# Changing a minibinder against a DUF4124 protein

The target is a DUF4124 domain-containing protein from Gammaproteobacteria, possibly just one domain of it: MMRLTIFILAISVSTIAHADAFKCVDSLGKTIYQAKPCDENHQSVQINFKTGGAIDKSEQLKRQAQQRELQKQQELTEQQLQQKQEQFLANAKEETEINQTLIKNNPVQFTAYAIPPYEYDKLKPLVQSFQSRLPEIERMRRLAAQKQLASGRCDRVESSELNVRSTLENLVFLVDCSNGESAYFNETELQ

The starting binder has 63 residues: MPDLSRFSPEVFEAFREYLRERGYERKARDPRLLRFFVRRFLEMYYGTDDEEIIDEFVEAVRR

Predicted structure:
């Protein structure tokens, strides 16, 4: 039976009152804890606790509204980033599924592992270095394999993989065929 | 650390899995095909096609 002493100590609520009165974020994003109002609105909250007059209350409410607005803006930005990440991963997954469907439907032209999935959570180190372009990589691996087949020199695609010659600005793919033919394709050739 | 520490045990396990996924385990008994498979694998894991690194990995796998 665990009573975490840390959790029991957290029950003593007195710690809320010992912090500085204001948490400020300057124009450079630096966080400062101070007893005075933040620089942008150098409004003093030095009024003692015996009253809290209407002027002090008005400044406190203005501060609270500003902090809520900043928090809302941060939350909206985080939601937009999450949505972009979800769309990026969905796009990569869609291209991966197209590749697997192509292989499954064309076993004469592709070995079963000709275009192995590059799954975002299991990327090999080379592909991880280019993970920002993963949807494009999955698409271009398929296009390179198809282009190699169309050459007439490839009997069956054994492998179509991102190659070590790649840069972020110019991806390179290597297609190996079962008959021993190999060819490199850069992304300009695959547009 | 020993010279063999250049390649972690996880890398050798990943190479065995690479062979298994592709059905190359029996083919890898042929030294020429083994070297070819090692080259393709190291391109993916180390981003390298350095002949000396390939040779070292082939020798390590053959032990």
């Amino acid at each position: 039976m665990m009573r975490l002493t840390i959790f029991i100590l957290a029950i003593s609520v007195s710690t809320i009152a010992h912090a500085d009165a204001f948490k400020c974020v300057d124009s450079l994003g630096k966080t400062i804890y101070q007893a005075k109002p933040c620089d942008e609105n150098h409004q003093s909250v030095q009024i003692n606790f015996k009253t809290g007059g209407a002027i002090d209350k008005s400044e406190q409410l203005k501060r609270q509204a500003q902090q809520r607005e900043l928090q809302k803006q941060q939350e909206l930005t985080e939601q937009q980033l999450q949505q972009k990440q979800e769309q990026f991963l969905a796009n990569a997954k869609e291209e991966t599924e197209i590749n697997q469907t192509l292989i499954k439907n064309n076993p004469v032209q592709f070995t079963a592992y000709a275009i192995p999935p590059y799954e975002y959570d299991k990327l090999k180190p080379l592909v991880q270095s280019f993970q920002s372009r993963l949807p494009e990589i999955e698409r271009m691996r398929r296009l390179a394999a198809q282009k190699q087949l169309a050459s007439g020199r490839c009997d069956r695609v054994e492998s179509s993989e991102l190659n070590v010659r790649s840069t972020l600005e110019n991806l390179v793919f290597l297609v190996d065929c079962s008959n021993g033919e190999s060819a490199y394709f850069n992304e300009t050739e695959l547009q | 650390m020993p010279d063999l520490s250049r390649f972690s045990p996880e890398v050798f396990e990943a190479f065995r899995e690479y062979l298994r996924e592709r059905g190359y385990e029996r083919k890898a008994r042929d030294p020429r095909l083994l070297r070819f498979f090692v080259r393709r694998f190291l391109e993916m894991y180390y981003g390298t096609d350095d002949e000396e690194i390939i040779d070292e990995f082939v020798e390590a796998v053959r032990r």

The site spans a group of target strands bearing the acidic E158, E161 and D176 and the hydrophobic L174, a loop around V164, and a patch from K124 to V127. The binder approaches mainly with its third helix. There, R40 pairs with D176, E43 lies against V164, and M44 and Y45 meet the patch, with a backbone hydrogen bond linking M44 to L126. From the first two helices, R22 forms a salt bridge with E161 and Y24 hydrogen-bonds to E158.

All structures and outcomes here come from prediction, and real binding may differ. Residues numbered above 100 belong to the target, the rest to the binder. Each design is built from, and compared with, the best so far, called the working design.

## Y to T at position 24 and Y to F at position 45

The calculation has no real preference between this design and the start, which remains the working design. The shorter T24 gives up the hydrogen bond to E158, while F45 keeps a ring against K124 but leaves P125. Binder F36 gains contact with D176 and G180, so losses and gains may cancel.

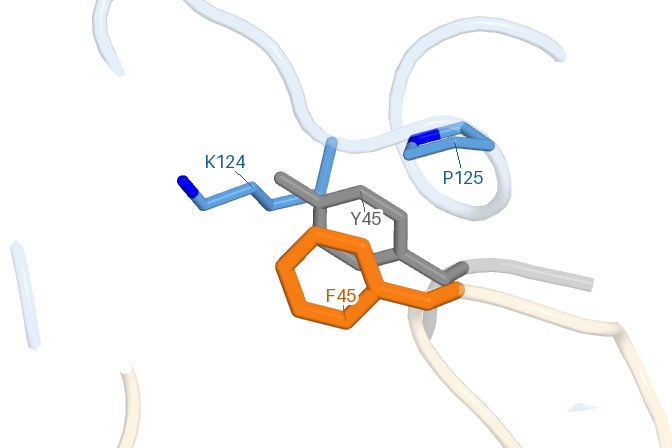
Y to F at position 45 beside K124 and P125, with the old side chain gray, the new one orange and target residues blue. Throughout, dashed lines are the polar contacts of just the one model drawn; some don't hold up in repeat predictions, and the text doesn't count them.

## F to L at position 7 and E to Y at position 43

This pair is strongly disfavored, and the model cannot place the binder reliably. F7 is a loop residue with no consistent target contact, whereas E43 rests against V164. A tyrosine might crowd that spot, but an effect of L7 on the binder's fold is also possible.

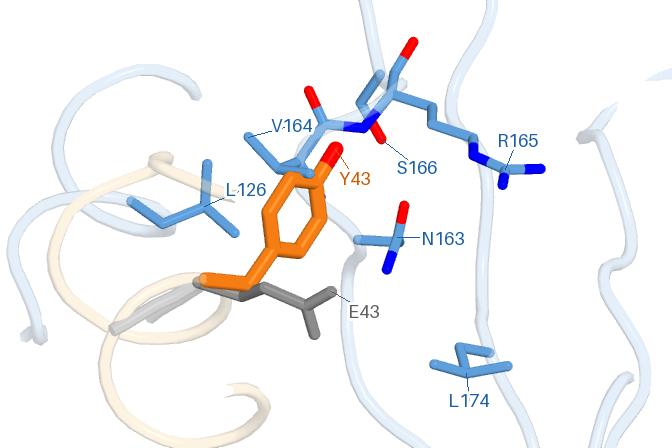
E to Y at position 43, overlaid on the earlier pose, near N163, V164 and L174.

## R to K at position 32 and R to Q at position 40

The calculation favors these third-helix changes, and both enter the working design. K32 grazes N179, where R32 had no steady partner. Q40 trades the arginine's D176 salt bridge and L174 contact for a hydrogen bond to S159. The pose shifts, bringing binder R22 against Y113 and P116 and F36 against D176, while Y24 loses its bond to E158. Neither change can take the credit alone, but the salt bridge appears dispensable.

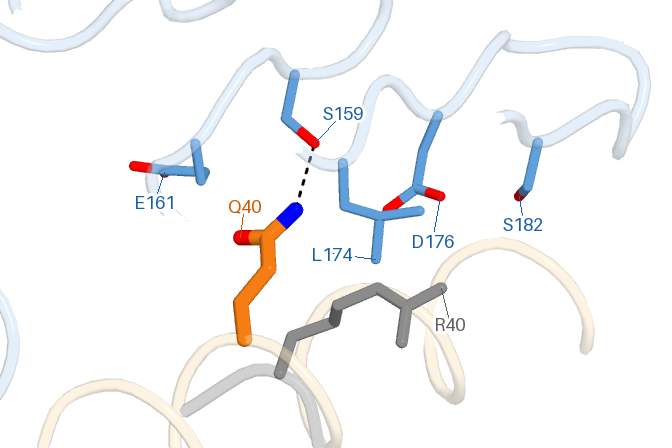
R to Q at position 40, with S159, L174 and D176.

## M to D at position 44

Aspartate here is heavily disfavored, leaving no dependable pose. The methionine nestles among K124, L126, V127 and E161 while its backbone bonds to L126. A short, charged side chain probably cannot fill this partly hydrophobic pocket, and it would bring a negative charge close to E161.

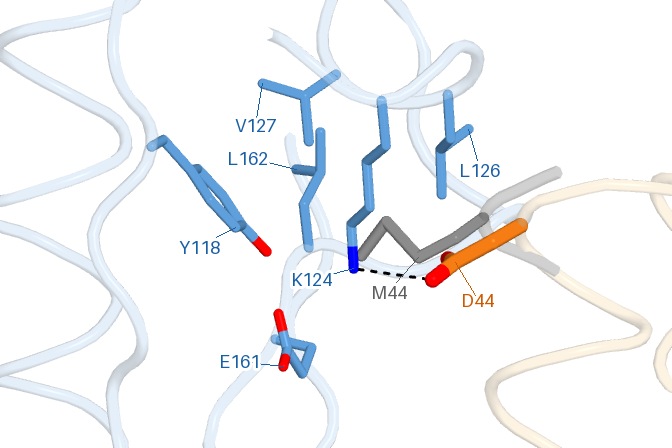
M to D at position 44, among K124, L126, V127 and E161.

## F to Y at position 36

The calculation strongly disfavors tyrosine, and the binder's placement becomes uncertain. F36 lies against D176 and G180. Tyrosine adds only a hydroxyl, but at the tip of a rigid ring, which may leave it no way to avoid the target's surface.

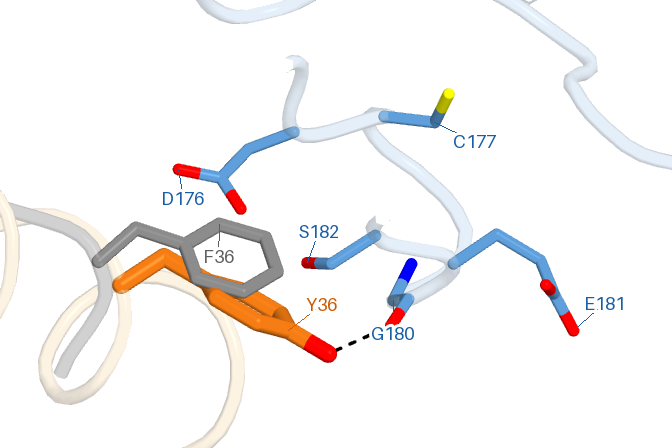
F to Y at position 36, near D176 and G180.

## K to L at position 32

Leucine is neither favored nor disfavored, so K32 stays. L32 settles against G180 in place of the lysine's glancing contact with N179, and binder Y24 gains a hydrogen bond to the Y113 backbone. This peripheral position seems to accept either a charged or a hydrophobic side chain.

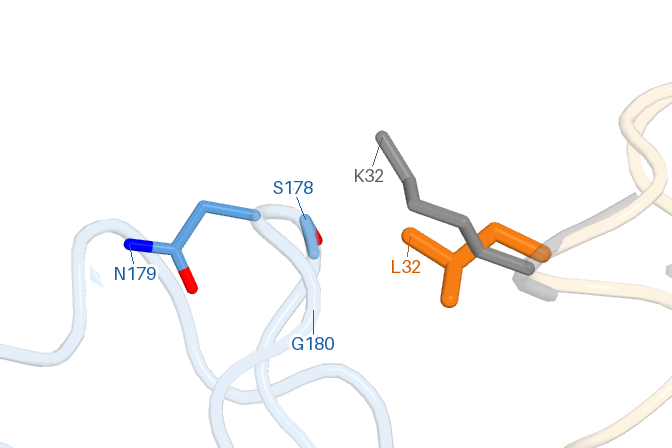
K to L at position 32, beside N179 and G180.

## F to Q at position 36

Glutamine is favored and joins the working design. It keeps the ring's contacts with D176 and G180 and adds a hydrogen bond to the C177 backbone. Unlike tyrosine, its flexible side chain can presumably turn a polar group toward a partner. Binder Q40 also gains a bond to the L174 backbone, although R22 leaves Y113 and P116, and M44 leaves K124.

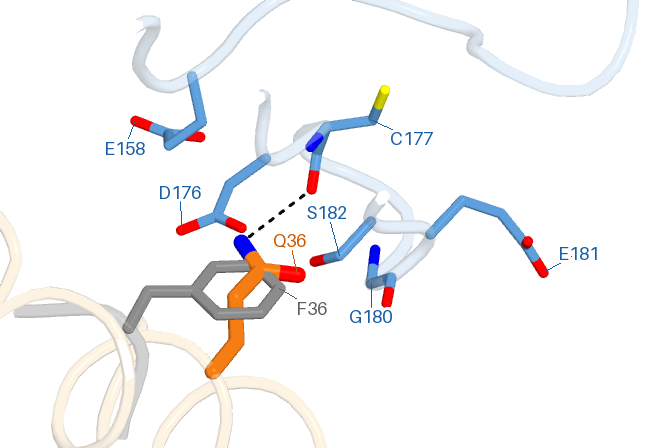
F to Q at position 36, with D176, C177 and G180.

## R to H at position 22

This change is sharply disfavored by the calculation. The first-helix salt bridge to E161 disappears, and H22 only brushes Y113 and K124. M44 gains contacts, but Q36 and Q40 lose their bonds to the target backbone. Histidine, shorter and mostly uncharged, is probably a poor partner for the acidic E161.

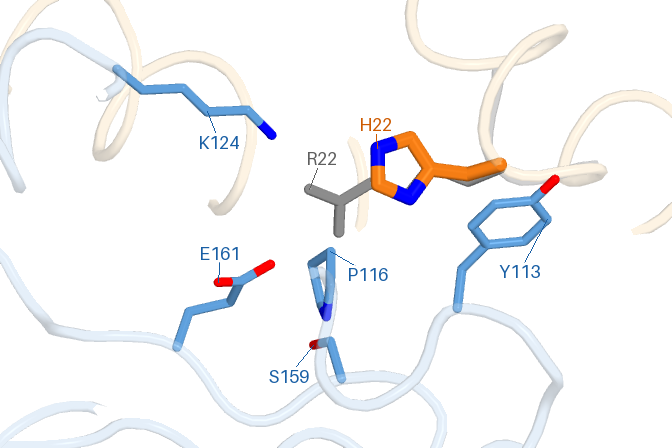
R to H at position 22, near Y113, K124 and E161.

## R to I at position 22 and D to L at position 49

Together these changes are strongly disfavored, and no convincing pose emerges. Each removes a salt bridge: R22 pairs with E161, and D49, in the loop after the third helix, pairs with R165 while touching V164. Hydrophobic replacements cannot complement those charges, though their separate costs are unknown.

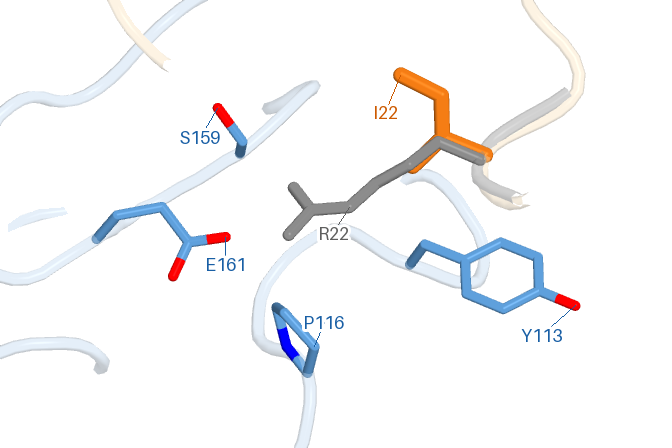
R to I at position 22, overlaid on the earlier pose, near Y113 and E161.

## E to D at position 21

The calculation disfavors this shortening by a wide margin. Both residues merely skim Y113; elsewhere, Q36 loses G180 and M44 gains L126. These contacts do not explain so large an effect. Aspartate suits helices less well than glutamate, so the cost may lie within the binder's first helix.

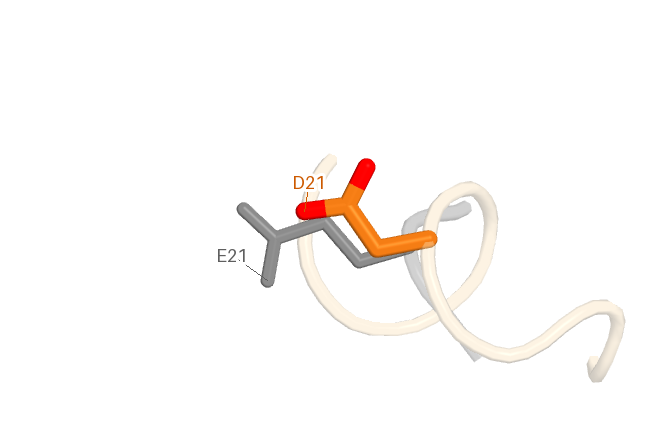
E to D at position 21, with no target residue close enough to draw.

## Y to T at position 45

Threonine is heavily disfavored. The tyrosine ring lies against K124, whereas T45 loses that contact and hardly reaches P125. Despite gains at R22 and M44, Q36 loses its C177 bond and binder R39 leaves L174. Since the earlier design with F45 holds level, the ring probably matters more than its hydroxyl.

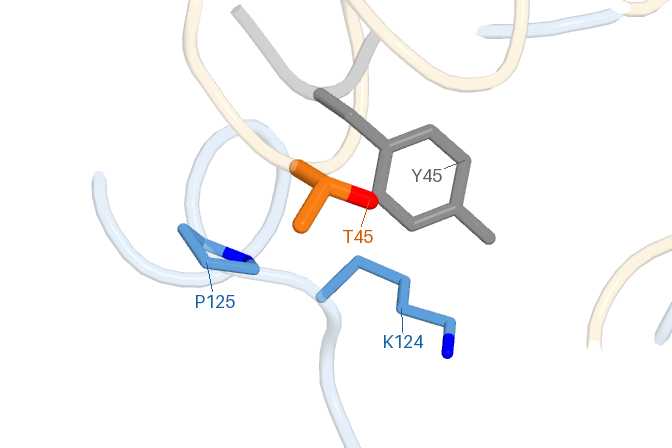
Y to T at position 45, beside K124 and P125.

## E to S at position 43

Serine is strongly favored by the calculation and is carried forward. In the preceding working design, E43 hydrogen-bonds to N163 and Y184 and touches V164. S43 gives up Y184, keeps the others and adds a bond to the V164 backbone. M44 also regains K124 and its backbone bond to L126, and Q40 meets D176. A small polar residue may let the helix seat more closely, which would also fit the poor result of the design containing Y43.

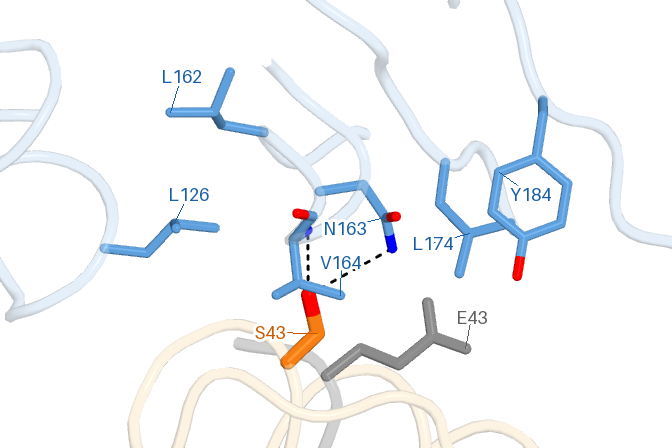
E to S at position 43, with N163, V164 and Y184.

## F to L at position 37 and D to R at position 49

The calculation strongly disfavors this combination and finds no trustworthy pose. F37 makes only slight contact with E158, while D49 pairs with R165. Reversing that charge plausibly turns attraction into repulsion, but shrinking F37 could also disturb the binder's own packing.

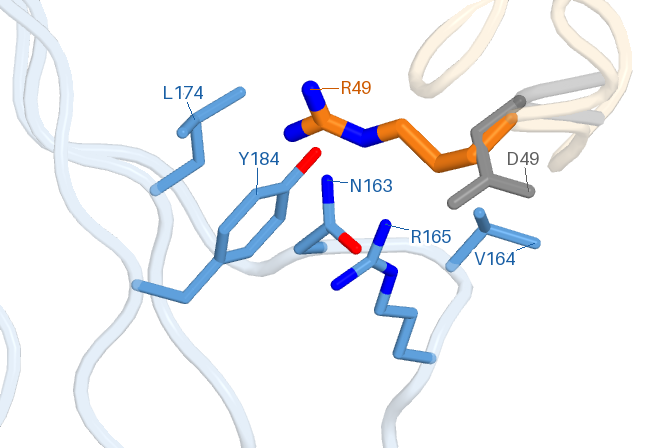
D to R at position 49, overlaid on the earlier pose, near V164 and R165.

## E to D at position 21 and Q to R at position 36

This design is disfavored. D21 loses the faint Y113 contact. R36 keeps D176 and the C177 backbone bond but leaves G180, and binder K27, K32 and Q40 also lose contacts. Because D21 is costly alone in an earlier design, the decline cannot be pinned on arginine.

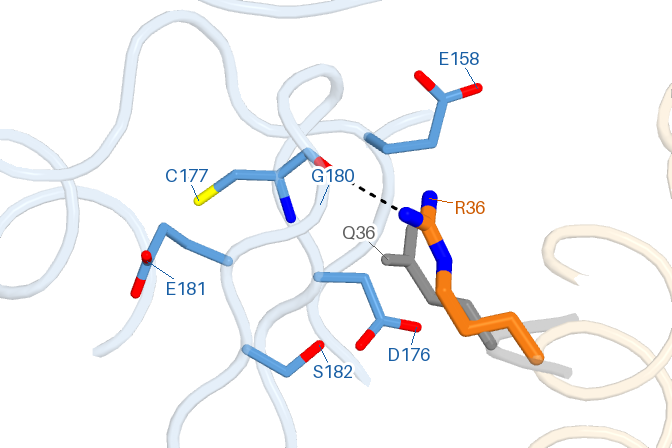
Q to R at position 36, near D176, C177 and G180.

## Q to N at position 36

The calculation rates asparagine about level with glutamine, which is retained. N36 still touches D176 but exchanges the C177 bond for hydrogen bonds to the G180 backbone and S182. The target seems to offer a neutral amide alternative partners at this shorter reach.

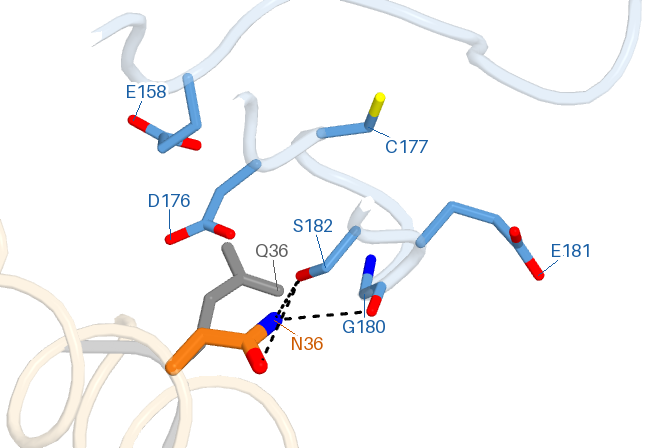
Q to N at position 36, with D176, G180 and S182.

## E to Y at position 21

Tyrosine leaves the outcome essentially unchanged and is not adopted. It has no steady target contact, while neighboring R22 gains P116 and a bond to the Y113 backbone. Tolerance of such a different residue suggests that aspartate's problem is not a lost interaction with the target.

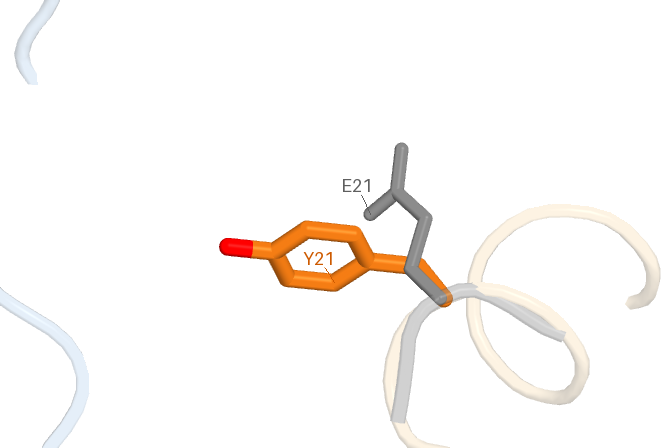
E to Y at position 21, with no target residue near enough to show.

## R to K at position 22 and Q to E at position 36

The calculation disfavors this pair. K22 preserves the E161 salt bridge and hydrogen-bonds to the Y113 backbone. E36 bonds to S182 but loses C177 and places a negative charge beside D176. That repulsion is the likelier cause, although neither change is tested alone.

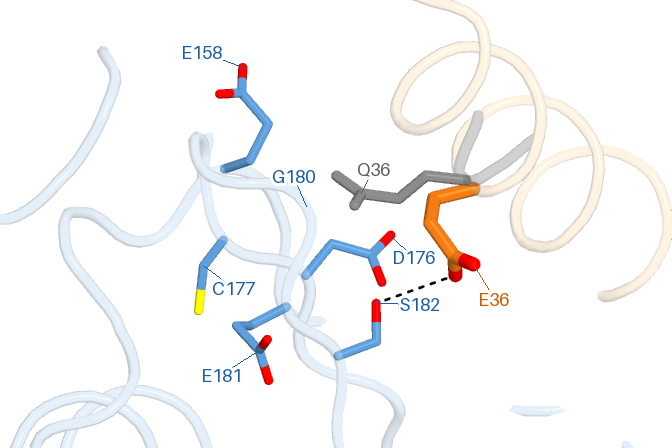
Q to E at position 36, near D176, C177 and S182.

## What the target wants from a binder

The best design overall carries K32, Q36, Q40 and S43. It has a confidently predicted interface and is strongly favored over the start: MPDLSRFSPEVFEAFREYLRERGYERKARDPKLLRQFVRQFLSMYYGTDDEEIIDEFVEAVRR

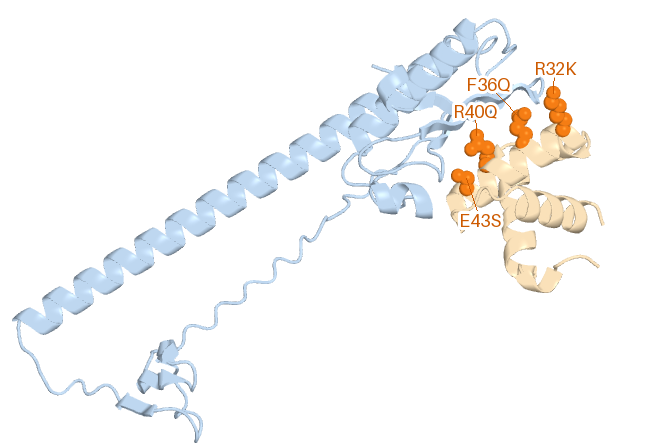
The final complex, with the target pale blue, the binder pale orange and side chains that differ from the start as orange spheres.

The predictions favor a third helix that meets the target's strands and adjoining loop with neutral hydrogen-bonding groups: an amide at 36, glutamine at 40 reaching S159, D176 and the L174 backbone, and a small serine at 43. Beside these, they favor hydrophobic methionine at 44 and an aromatic ring at 45 for the patch around K124. Complementary charges flank this core, with a long positive side chain at 22 for E161 and, on less direct evidence, a negative one at 49 for R165.

Position 32 appears tolerant. The predictions argue against aspartate at 21 or 44, histidine at 22, tyrosine at 36 and threonine at 45. Paired changes also suggest avoiding bulk at 43, a negative charge at 36 and loss of the acid at 49.